Interviewer: The target is a DUF3284 domain-containing protein from Lactobacillus: MITIKEQANFESKDFFNYLDRQLTQAIKKSRGNDLPVKIAAGTTYQQRNVKAEITEYEFGKKYVSVFKSPKIDIKIGYYLTDTPQGCQIVFKEDVLSYDEKKHSNIGTWFYNWQLKQGAKKQLKQMKNNVLAYTK

The starting nanobody, numbered sequentially along its chain, is: QVQLQESGGGLVQPGGSLRLSCAASGFTIGDDVMSWVRQAPGEGREWVSVIQPGDAAKYYVDSVKGRFTIARDNVKNTLYLLMDSLKSDDTAVYYCAKLALDVLGAPFDYWGQGTQVTVSS

Designer: Every structure and binding effect here is computed rather than measured.

Interviewer: What happens with D32T and Y110F in the nanobody?

Designer: D32, in CDR1, forms a salt bridge with target K121, while Y110, in CDR3, grazes target R48. The mutant is predicted to bind more weakly than the start, which remains the current lead. No reliable pose emerges, but losing the charge pair is a plausible cost.

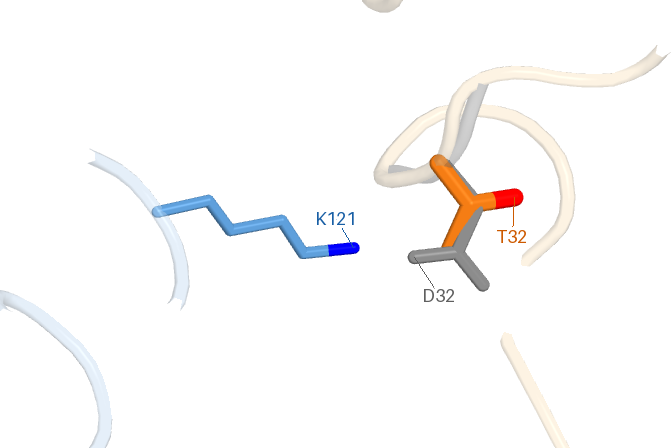
D32T near target K121, overlaid on the earlier design's pose, with the old side chain gray, the new one orange and the target residue blue. In every panel, a dashed line is a polar contact in that particular model; only those that persist from model to model count as bonds in the text.

Interviewer: And M34G with Y59F?

Designer: M34 in CDR1 brushes target Q114, and Y59 in CDR2 rests on target F110 and W113. Predicted affinity is about the same, so neither change is kept. G34 has no steady contact and F59 retains only W113, but new hydrogen bonds elsewhere, to target Q114 and Y111, may compensate.

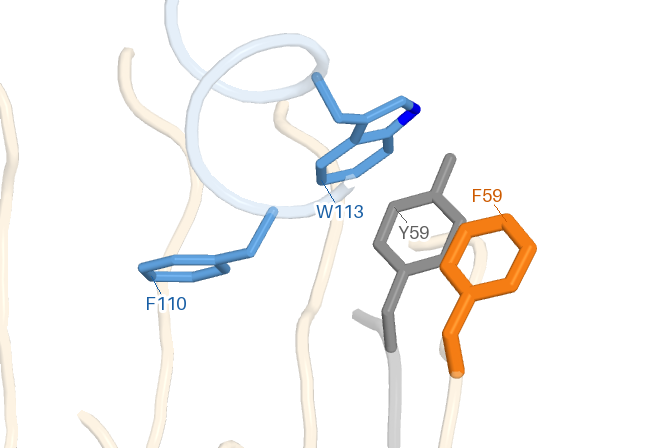
Y59F beside target F110 and W113.

Interviewer: What about L101I and L104P in CDR3?

Designer: L101 touches target Q122. L104 lies against target Q22 and L23, and its backbone hydrogen-bonds to target Y63. Predicted affinity is far lower, and the pair is dropped. The pose is uncertain, though proline and a beta-branched isoleucine could both restrict the loop's shape.

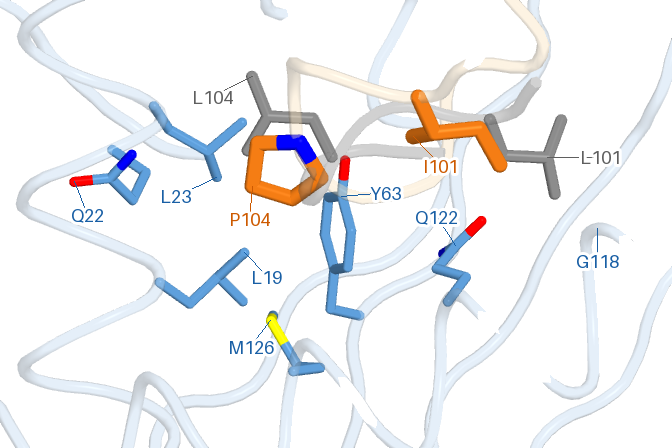
L104P and L101I with target Q22, L23, Y63 and Q122.

Interviewer: How do V50G and P107W fare?

Designer: The nanobody's V50, in CDR2, contacts target F110, and P107, in CDR3, sits against target F67, I72 and I74. This mutant is predicted to bind much more weakly and cannot be placed reliably. Glycine may give up hydrophobic contact, while tryptophan may crowd the proline's site.

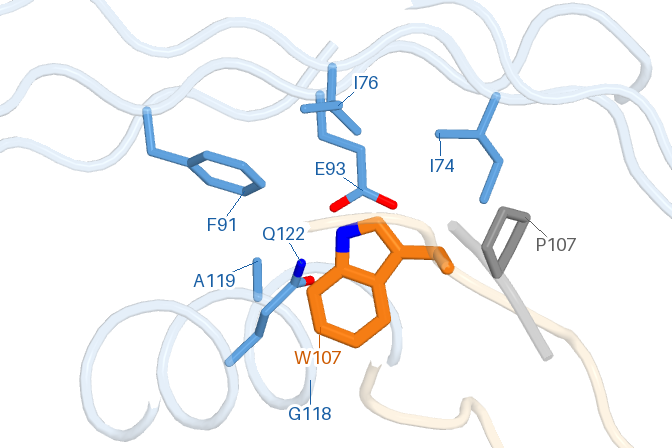
P107W among target I74, I76, F91 and E93.

Interviewer: And D32Y with L101F?

Designer: These replace the partners of target K121 and Q122, respectively. They are predicted to diminish binding, so the current lead stands. There is no dependable pose to inspect, but tyrosine cannot supply the negative charge that pairs with lysine.

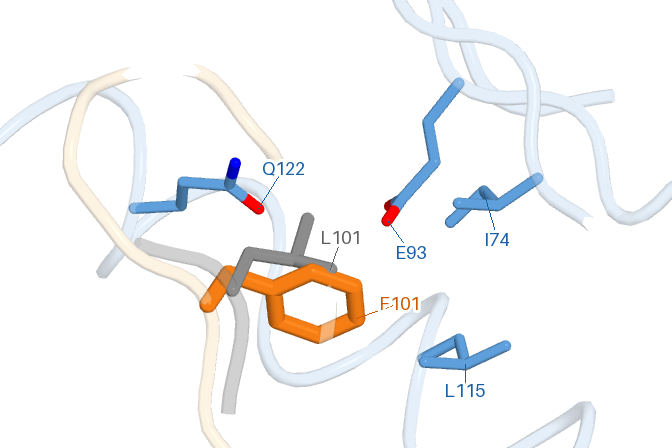
L101F near target I74, E93, L115 and Q122.

Interviewer: What do V50N and A106Y do?

Designer: The valine meets target F110, and A106 in CDR3 meets target F67. Predicted affinity is lower, again without a trustworthy pose, and neither is kept. Both changes bring polar groups toward hydrophobic rings, which may be unfavorable.

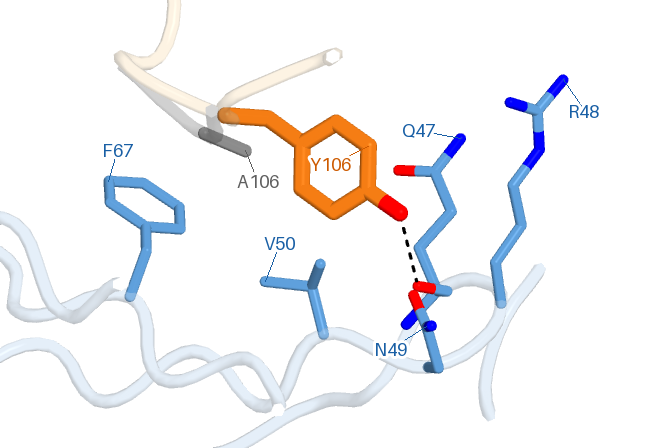
A106Y near target Q47, R48, V50 and F67.

Interviewer: How about A106F with D109W?

Designer: A106 offers target F67 just a methyl group, and D109, also in CDR3, forms a salt bridge with target K71. The mutant is predicted to bind far more tightly and becomes the current lead. F106 reaches target V50, F67 and I74, while the new tryptophan lies against target Y111. The pose shifts, and framework R45 no longer sits near the like charge of target K71. Burying more hydrophobic surface probably outweighs the lost salt bridge, though neither change can be credited alone.

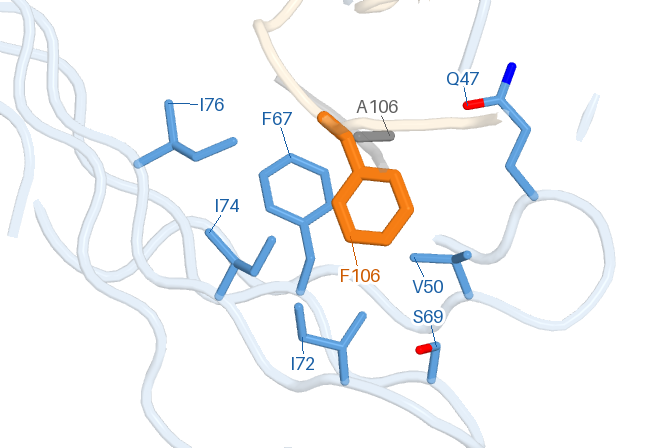
A106F with target V50, F67 and I74.

Interviewer: On that background, what about V33A and L101R?

Designer: V33 in CDR1 only skims target Q114 and Q117, and L101 now lies along target G118, A119 and Q122. The pair is predicted to boost binding, and both join the current lead. R101 keeps those contacts, adding a salt bridge to target E93 and a hydrogen bond to the backbone of target L115. A33 settles against target W113 and Q117. Arginine's long stem seems to stand in for leucine while its tip finds polar partners, and alanine may fit closer to the helix.

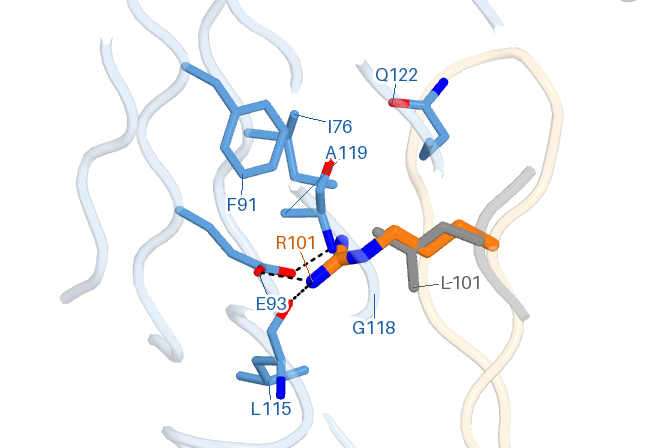
L101R with target E93, L115, G118, A119 and Q122.

Interviewer: What comes of Y59I and V103W?

Designer: Y59 now touches target W109 and W113. V103 in CDR3 contacts target Q22, with a backbone hydrogen bond to target Q122. Predicted affinity is much lower than the current lead's. Both replacements keep those contacts, with I59 adding target F110 and W103 adding target L19 and L23. However, the nanobody's A33 loses target W113, and its R45 loses target S104 and N105, so local gains may disturb the wider fit.

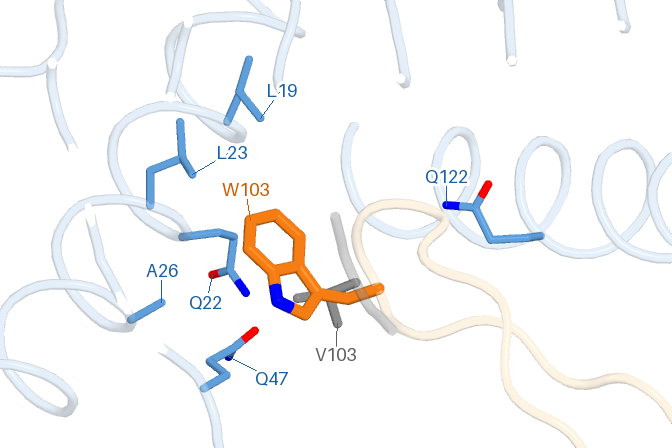
V103W near target L19, Q22, L23 and Q122.

Interviewer: And R101G with F106Y?

Designer: R101 bridges to target E93, and F106 rests on target V50 and F67. The mutant is predicted to bind far more weakly and is set aside. Its pose is unresolved, but glycine removes the charged side chain, and tyrosine's hydroxyl may suit the hydrophobic patch poorly.

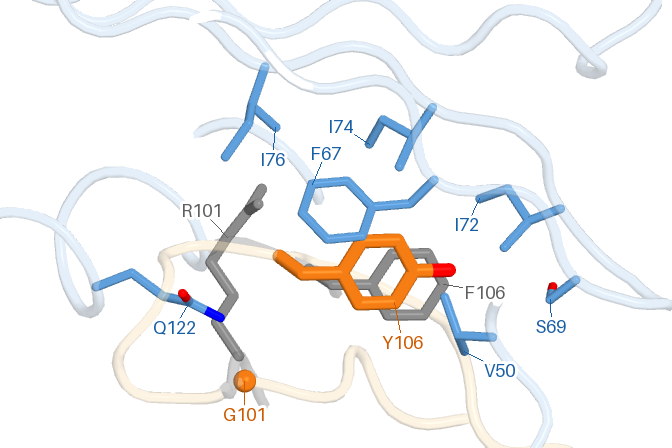
F106Y and R101G with target V50, F67, I74 and Q122.

Interviewer: What about T28I and D102N?

Designer: T28 in CDR1 has no lasting contact, and D102 in CDR3 lightly touches target Q47 and Q122. The changes are predicted to diminish binding greatly. N102 hydrogen-bonds to both glutamines, using its backbone for Q122, while the nanobody's A33 loses target W113 and Q117. The local contacts do not explain so large a drop.

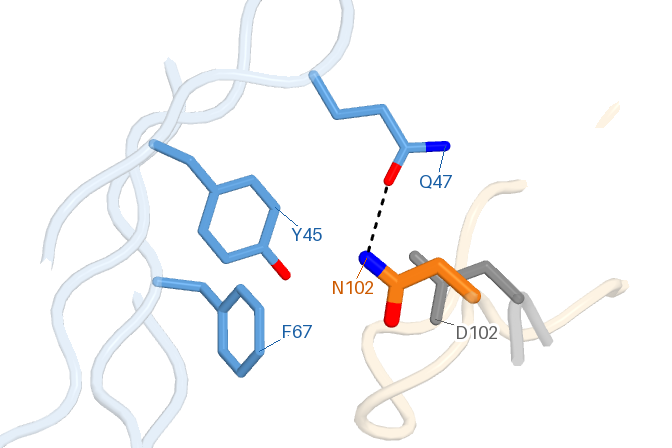
D102N beside target Y45, Q47 and F67.

Interviewer: How do D32E and W109N compare with the current lead?

Designer: D32 pairs with target K121, and the nanobody's W109 covers target Y111 and Q114. Predicted affinity is far lower. E32 preserves the salt bridge, but N109 finds no steady partner, which suggests that lost aromatic packing is the larger cost.

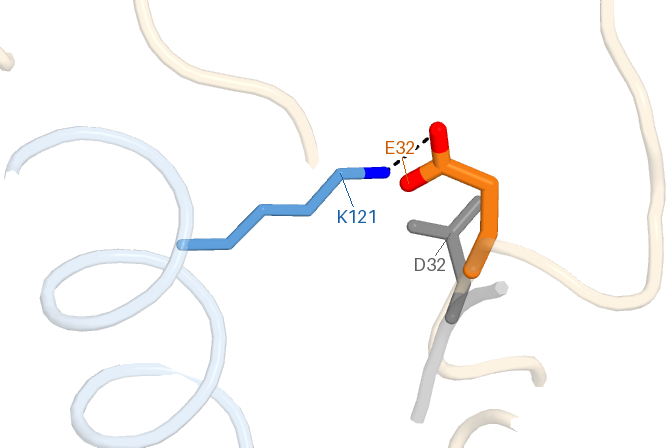
D32E beside target K121.

Interviewer: And A33P with L104F?

Designer: A33 meets target W113 and Q117. L104 contacts target Q22, L23 and Y45, its backbone now bonded to target Y78. This mutant is predicted to bind much more weakly. P33 keeps the same partners, and F104 trades Y45 for target L19, A26 and F67. Framework R45 and W47 lose hydrogen bonds to the target's S104 and N105 loop, so the added bulk may unsettle that edge.

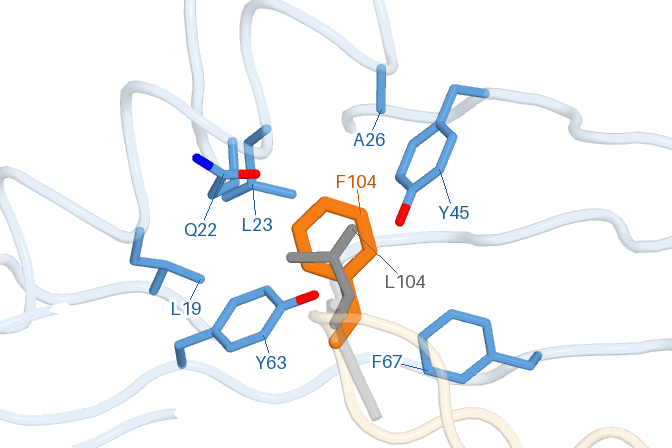
L104F among target L19, Q22, L23, A26 and F67.

Interviewer: What happens with D31E and D32K in CDR1?

Designer: D31 grazes target K121, the salt-bridge partner of D32. Predicted affinity is sharply lower, and the current lead stays. E31 gains a backbone hydrogen bond to K121, but K32 hardly touches it. Turning an attractive pair into like charges is the likely problem.

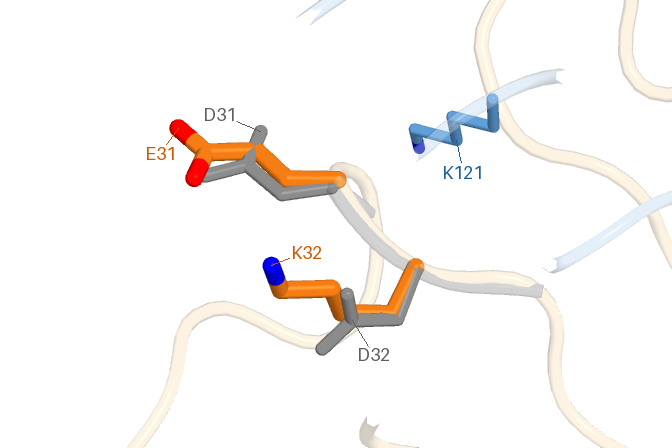
D32K and D31E near target K121, with the old binder overlaid on the new pose.

Interviewer: What about L104M and W109H?

Designer: The leucine sits against target Q22, L23 and Y45, and the tryptophan against target Y111 and Q114. Together the changes are predicted to diminish binding greatly. M104 contacts target L19, L23, Y63 and F67, while H109 only brushes Q114. Histidine's smaller, more polar ring probably cannot replace tryptophan's broad face, though methionine may contribute to the loss.

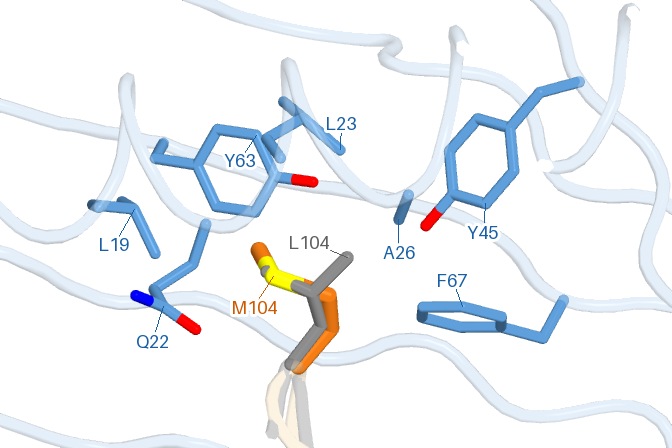
L104M among target L19, L23, Y63 and F67.

Interviewer: And D31E with P107T?

Designer: D31 skims target K121, and P107 nestles against target I74 and L115. The mutant is predicted to bind far more weakly. E31 remains marginal, and T107 keeps I74 but loses L115. Proline may supply both a nonpolar surface and a loop shape that threonine cannot.

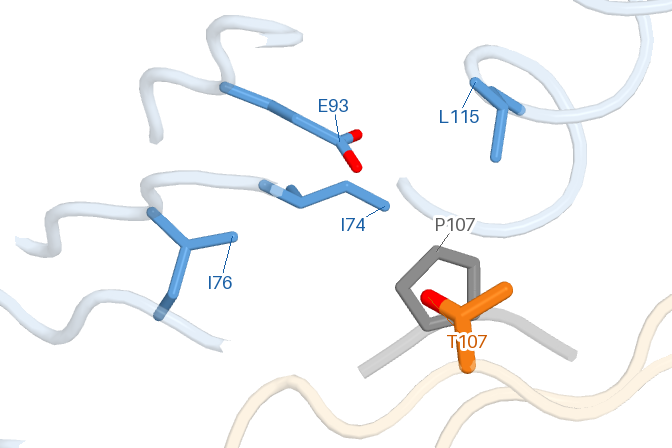
P107T near target I74, I76, E93 and L115.

Interviewer: Which design comes out best overall?

Designer: The one carrying V33A, L101R, A106F and D109W, with a confidently modelled interface and far higher predicted affinity than the start: QVQLQESGGGLVQPGGSLRLSCAASGFTIGDDAMSWVRQAPGEGREWVSVIQPGDAAKYYVDSVKGRFTIARDNVKNTLYLLMDSLKSDDTAVYYCAKLARDVLGFPFWYWGQGTQVTVSS

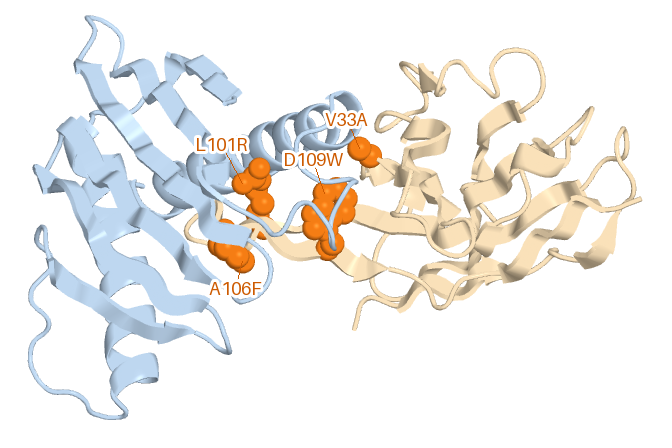
The final complex, with the target pale blue, the binder pale orange and the side chains that differ from the start as orange spheres.

Interviewer: So what does this target want from a binder?

Designer: The predictions favor hydrophobic aromatics in CDR3: phenylalanine at 106 against target V50 and F67, and tryptophan at 109 against target Y111. They also favor matched charges, with arginine at 101 for target E93 and an acidic residue at 32 for target K121. A small alanine at 33, alongside the nanobody's W47, V50 and Y59, fits the helix bearing target F110 and W113.

They favor keeping the nanobody's D102, V103, L104 and P107, and avoiding bulky rings at 103, 104 or 107, tyrosine at 106, smaller polar residues at 109, and loss of the negative charge at 32. Since the changes all come in pairs, each single-position preference is an inference. Extra contacts at one residue often accompany lower predicted affinity when contacts elsewhere are lost, so the predictions favor side chains that preserve the fit of the whole interface.